The target was the putative ribosomal protein YlxQ from Clostridia, or possibly one domain of it.

Target sequence: MNNMKNIYSLLGISQKAGKVVSGETKTEWAVRRGKVNLVIIAADSSENTIKKFITLCQNYNVEYRVFGEKDKIGHSIGKNRRAVIAISDPNLTKVIIAKIDSKQFC

Starting nanobody, numbered sequentially along the chain rather than by an antibody scheme: QVQLVETGGGLVQTGGSLRLSCKASGRTAHVLVMGWFRQAPGKERDFVAKIILVLDETTYADSVKGRFTISRDNASNMVYLLMNNLKPEDTAVYYCAASRYITINMPSPSQYDYWGQGTQVTVSS

This is the structural model for those sequences.
Amino acid sequence: MNNMKNIYSLLGISQKAGKVVSGETKTEWAVRRGKVNLVIIAADSSENTIKKFITLCQNYNVEYRVFGEKDKIGHSIGKNRRAVIAISDPNLTKVIIAKIDSKQFC
Amino acid sequence: QVQLVETGGGLVQTGGSLRLSCKASGRTAHVLVMGWFRQAPGKERDFVAKIILVLDETTYADSVKGRFTISRDNASNMVYLLMNNLKPEDTAVYYCAASRYITINMPSPSQYDYWGQGTQVTVSS
């Protein structure tokens, strides 16, 4: 599962670069304002949260992925549990998406 | 873990119809996507259709659009593939697949966590 560890590490790098918005309220605002390139929704989030953010991203033409766990996402960026985060950098987005999309989930 | 069991395969004449069923059991609460793939002899396992369960959003391979319909019954954890106007080139083993994650497009078998054993569909001339 090296790709899972690499994805969480990229989230940490993104946070150190000042390129992460975290939390449901801040992320929703950032999507509506066109400030983010990728939204990551934790796969263990409630069904209502997942549906809300997928629909939001679709409406605003923002890339999204449902991936990972709240605890691990939060930990990767030095915070508590996070159901939703966003990446505000096009280059980091491309690398993160490539890692997520190439991953064999098991 | 999640187990997937396909039923409904068989022999059908060109122009005919079949409905495949996939029952998901086990720890299904986090299954977010279910789909169908098929594999003809000597070929790779190819995408057929998927449904994002929380949205009821469906996607189809171009080769089956207008002929095949994916649907689900949330109460029974069932996903169906209704196959109409079947052609000999639809002959394949059909596999149900499921994922705990959503990535865009999801055309690759490697993006799915769980697989059924497959059911044979044979379309005769």

Every structure and outcome here was computed, so each verdict reflects a prediction rather than an experiment.

The first step combined S99→I and Y112→F in CDR3, and predicted binding was greatly reduced. Neither original residue had a persistent contact with the target, yet the variant could not be placed on it with any confidence. A branched side chain at 99 or the missing hydroxyl at 112 may have disturbed the loop itself, but the two could not be separated. The starting design remained the template.

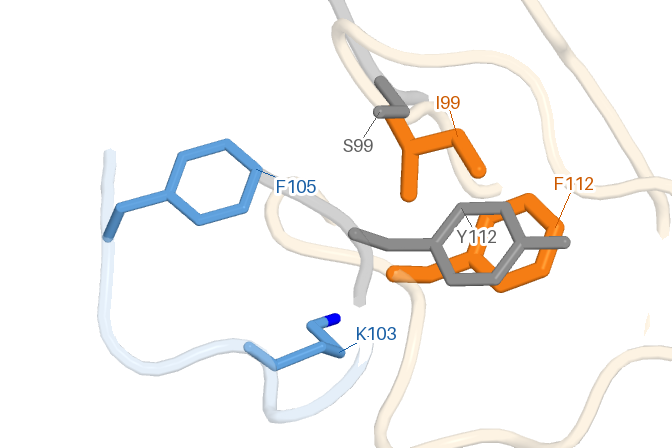
S99→I and Y112→F near target K103 and F105, with old side chains in gray, new ones in orange and target residues in blue. Only one of the repeated predictions is pictured each time, with dashes for its possible hydrogen bonds; only those that persist from model to model count as bonds in the text.

With L32→F in CDR1, the nanobody was predicted to bind more weakly. The leucine had rested against target I50, on a helix, and V66, on a strand. Phenylalanine would seem a reasonable partner for those aliphatic residues, but no reliable complex emerged, so extra hydrophobic bulk alone was apparently not enough. The leucine stayed.

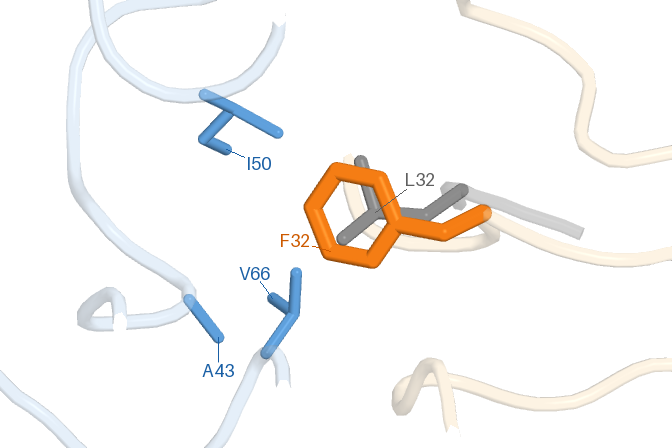
L32→F with target A43, I50 and V66.

Y112→H, in CDR3, left predicted binding essentially unchanged. Like the tyrosine, the histidine made no lasting contact with the target, although binder I104 now leaned on target D101. A smaller, more polar ring seemed acceptable here, but it offered no advantage and was not kept.

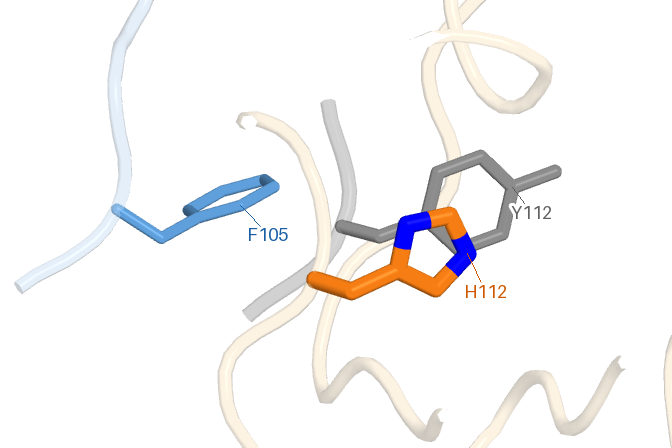
Y112→H beside target F105.

Next came T103→Q with I104→L, again in CDR3, and predicted binding fell sharply. Binder T103 had been nestled against target I100, D101 and F105, while binder I104 lay against target R65. The variant had no dependable binding mode. Both substitutions removed a β-branched residue, a type that favors extended backbone, just after binder I102, whose main chain hydrogen-bonded to that of target V66. They may have loosened that pairing, though neither could be blamed individually, and both were dropped.

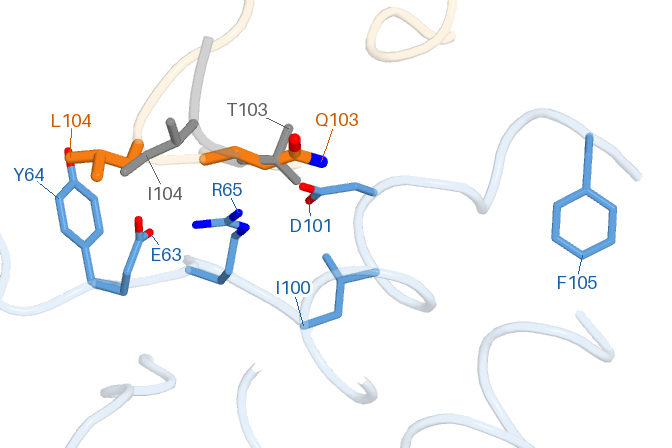
T103→Q and I104→L among target E63, Y64, R65, I100, D101 and F105.

The L32→E variant was predicted to bind far more weakly than the template. The leucine's contacts with target I50 and V66 gave way to a complex too uncertain to interpret. A carboxylate is costly to bury against such hydrophobic side chains, and the nearby target D44 and E47 probably made it less welcome still. It was discarded.

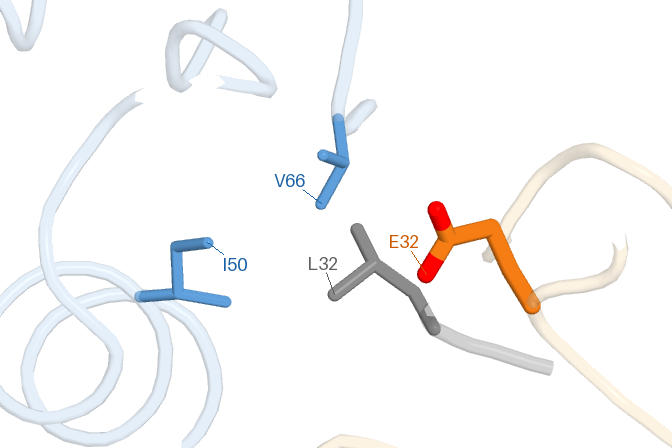
L32→E with target I50 and V66.

Pairing T103→I with D113→E in CDR3 made no real difference to predicted binding. The isoleucine kept the threonine's contact with target D101 but lost those with I100 and F105. Binder E113 settled against target F105, where the shorter aspartate had only grazed F105 and C106. Binder Y101 also reached target K103, and binder S110 formed a main-chain hydrogen bond with target F105. Gains and losses may have cancelled, and the template did not change.

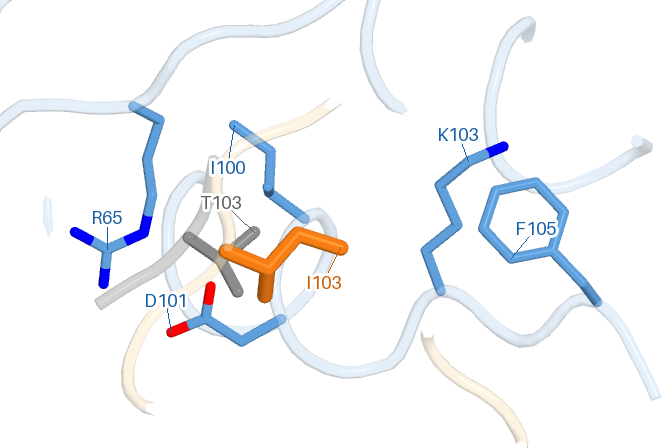
T103→I with target R65, I100, D101, K103 and F105.

The following step was S99→R alone, and predicted binding was severely reduced. The serine had no stable contact to lose, but with arginine the nanobody no longer docked convincingly. Since the earlier variant carrying isoleucine here had also fared badly, the base of CDR3 may have room only for a small side chain. The serine was retained.

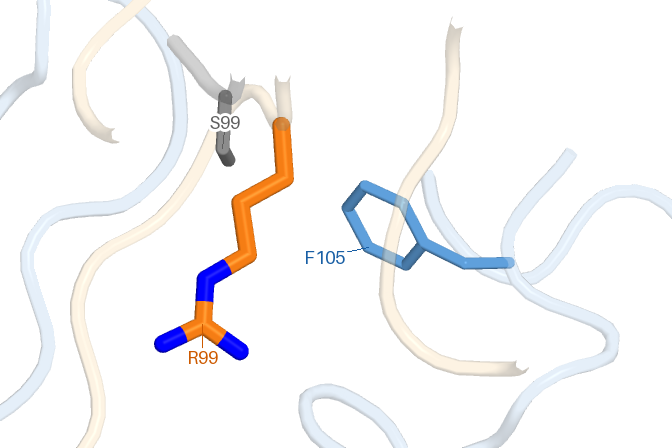
S99→R near target F105.

With L32→W, predicted binding was greatly improved. Where leucine had touched target I50 and V66, tryptophan kept I50, lay against E47 and made a hydrogen bond to the backbone of A43. Around it, binder V54 gained a contact with target I50, binder Y101 with target V66, and binder I104 with target D101. The indole probably suited this site because it offers both a broad nonpolar face and an NH donor. Phenylalanine has a ring but no donor, and glutamate has neither. This variant became the template.

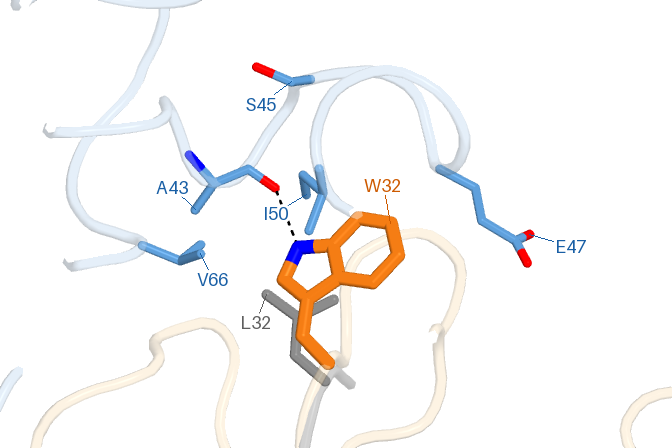
L32→W with target A43, S45, E47, I50 and V66.

I104→R and S108→R were then introduced together in CDR3, and the nanobody was predicted to bind more tightly. Binder I104 had simply lain against target R65 and D101. The arginine formed salt bridges with target E63 and D101 and a hydrogen bond to D101 involving the backbone, at the price of sitting near the like-charged R65. At 108, where serine had made no regular contact, arginine hydrogen-bonded to the backbone of target D101, while binder Q111 lost its own bond to that backbone. Long polar side chains plausibly suited this charged patch, but the gain belonged to the pair, and both were carried into the new template.

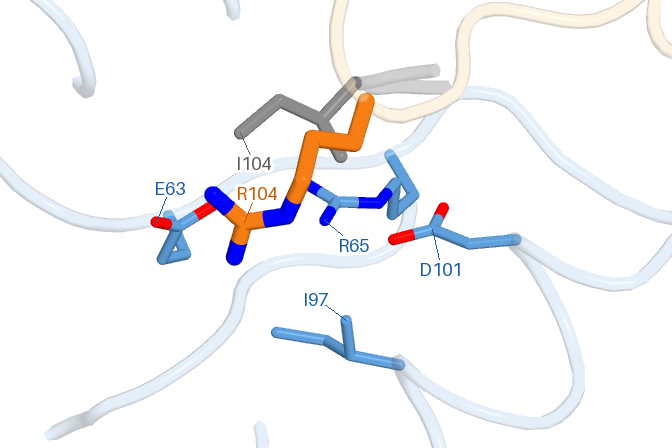
I104→R with target E63, R65, I97 and D101.

Y101→R, in CDR3, brought a large reduction in predicted binding. The tyrosine had spanned target A43, V66, F67 and K103, whereas the arginine touched only F67 and F105. Other contacts went too: binder V54 left target I50, binder T103 left target I100, and binder R104 lost its backbone hydrogen bond with target D101. A flexible, charged side chain was probably a poor replacement for a ring on this largely hydrophobic surface. The tyrosine stayed.

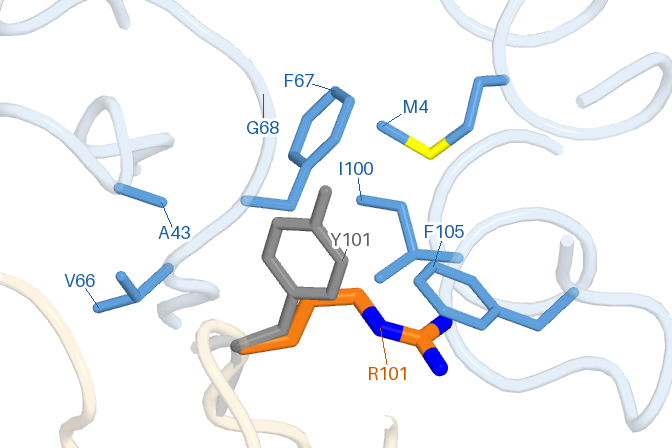
Y101→R with target M4, A43, V66, F67, G68, I100 and F105.

A variant carrying V54→L in CDR2 and Y112→R in CDR3 was predicted to bind more weakly. The leucine met the same target residues as the valine, E47, I50 and K51. Binder Y112 had only brushed target F105, while the arginine lay against target M4, and binder Y101 picked up target M4 and G68. These contacts did not account for the decline or show which substitution caused it, and neither was adopted.

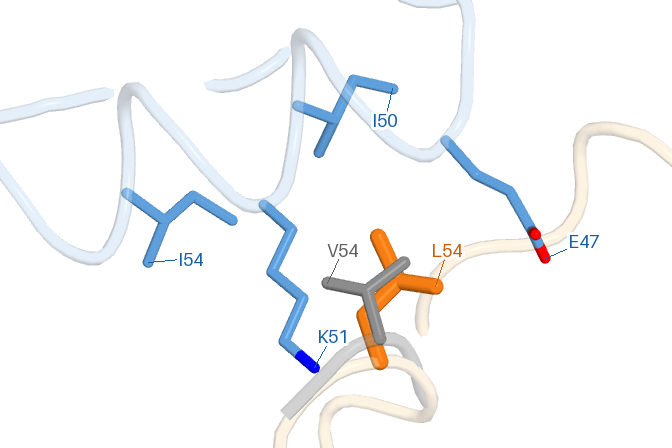
V54→L against target E47, I50, K51 and I54.

Predicted binding was reduced by Y112→V. The valine lacked even the tyrosine's glancing contact with target F105, and the larger changes lay elsewhere. Binder R100 gained a salt bridge with target E69, binder Y101 touched target M4, and binder R104 touched target Y64. However, R104 lost its salt bridge with target D101, and binder V54 parted from target K51. This suggested that the ring at 112 helped position CDR3, and the template was left as it was.

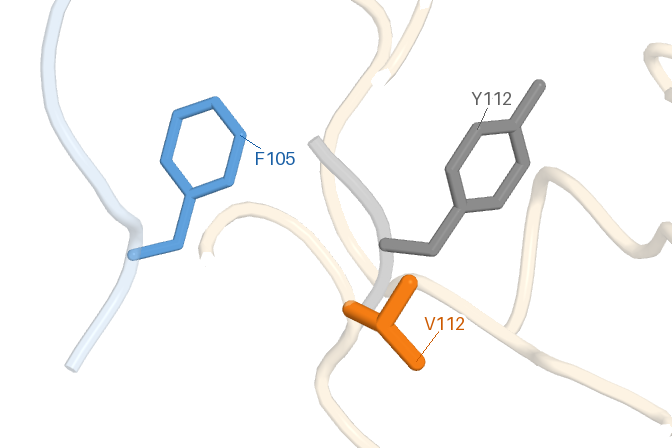
Y112→V beside target F105.

Y112→N gave a nanobody predicted to bind more weakly than the template. The asparagine also stayed clear of the target. Binder R104 moved against target Y64 and R65 and lost both its salt bridge and its backbone hydrogen bond with D101. Binder V54 again left target K51, and a new hydrogen bond from binder N105 to the backbone of target D101 evidently did not compensate. With nonpolar valine and polar asparagine both unfavorable, and histidine tolerated in the starting design, a flat ring seemed to matter more than polarity. Y112 was kept.

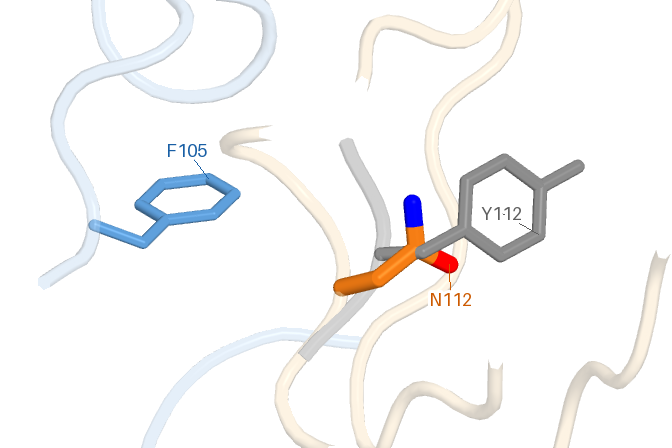
Y112→N beside target F105.

After the charge reversal R104→E, predicted binding was about the same. Arginine had paired with target E63 and D101 while lying close to R65. Glutamate did the converse, pairing with R65 while lying close to D101, and the backbone hydrogen bond with D101 survived. This mixed patch apparently offered either charge both a partner and a repulsion, so the earlier gain from the two arginines was unlikely to have depended on a positive charge at 104. The template retained R104.

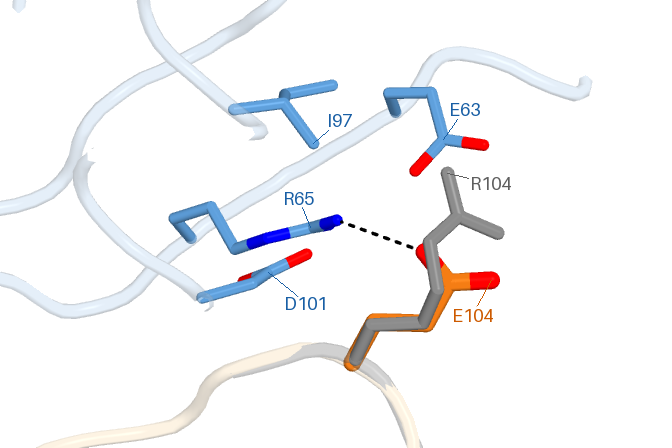
R104→E with target E63, R65, I97 and D101.

With P107→T in CDR3, predicted binding was improved. Neither residue was in regular contact with the target, and the only change noted at the interface was that binder V54 lost target I50, so the contacts gave no explanation. Removing the proline's backbone constraint may have let the loop carrying R104 and R108 settle more comfortably. The variant became the template.

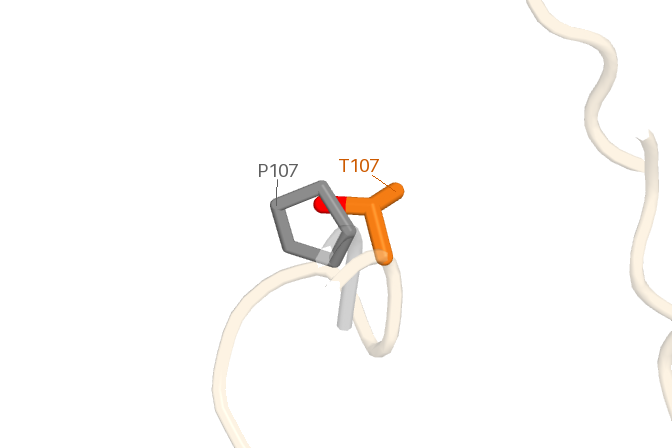
P107→T, with no target residue close enough to be drawn.

V54→I in CDR2 together with Y101→F in CDR3 reduced predicted binding. The isoleucine added target I50 to the valine's contacts with E47 and K51. The phenylalanine kept the tyrosine's contacts with target A43, F67 and F105 and added M4, while binder I102 lost target Y64. Additional hydrophobic contact was thus no guarantee of a better prediction. The larger residue at 54 or the missing hydroxyl at 101 could have been responsible, and both substitutions were set aside.

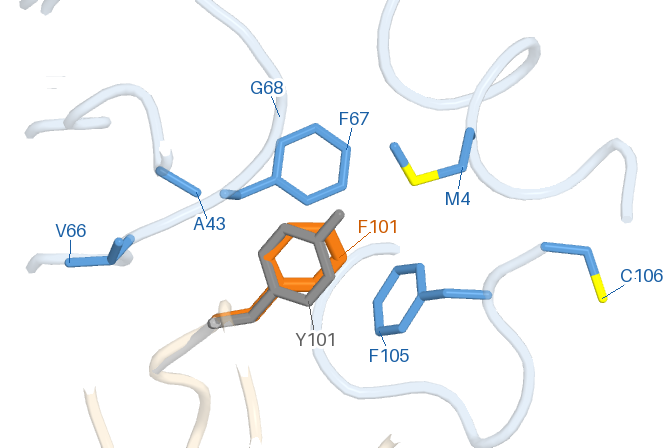
Y101→F with target M4, A43, V66, F67, G68, F105 and C106.

The best design overall carried L32→W, I104→R, P107→T and S108→R. It was predicted to bind far more tightly than the starting nanobody, with a confidently modelled interface.

Final sequence: QVQLVETGGGLVQTGGSLRLSCKASGRTAHVWVMGWFRQAPGKERDFVAKIILVLDETTYADSVKGRFTISRDNASNMVYLLMNNLKPEDTAVYYCAASRYITRNMTRPSQYDYWGQGTQVTVSS

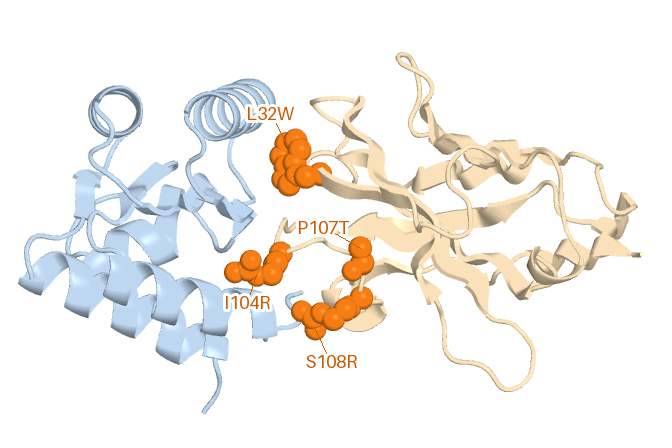
The final complex, with the target in pale blue, the nanobody in pale orange and the side chains that differ from the start as orange spheres.

Taken together, the predictions favored a binder with two aromatic anchors. One was tryptophan at 32, lying on target E47 and I50 and hydrogen-bonding to the backbone of A43. The other was tyrosine at 101, against target A43, F67 and F105. Beside it, binder I102 paired its backbone with the target strand at V66, and T103 rested on target I100. Binder H30 met target D44, and CDR2 covered the neighboring helix, with V54 on target E47 and K51, L55 on target I54, and E57 hydrogen-bonded to target Q58. Of these supporting residues, H30, L55, E57 and I102 were never varied.

Around target R65 and D101, the predictions favored long polar side chains, with either charge accepted at binder 104 and arginine at 108 reaching the backbone of target D101. They also favored residues that probably shaped CDR3 with little or no direct contact: a small serine at 99, threonine over proline at 107, and a ring at 112. They disfavored phenylalanine or glutamate at 32, arginine at 99 or 101, and valine or asparagine at 112. Enlarging V54 and removing the β-branching at 103 and 104 also looked unpromising, though those changes were seen only in combinations.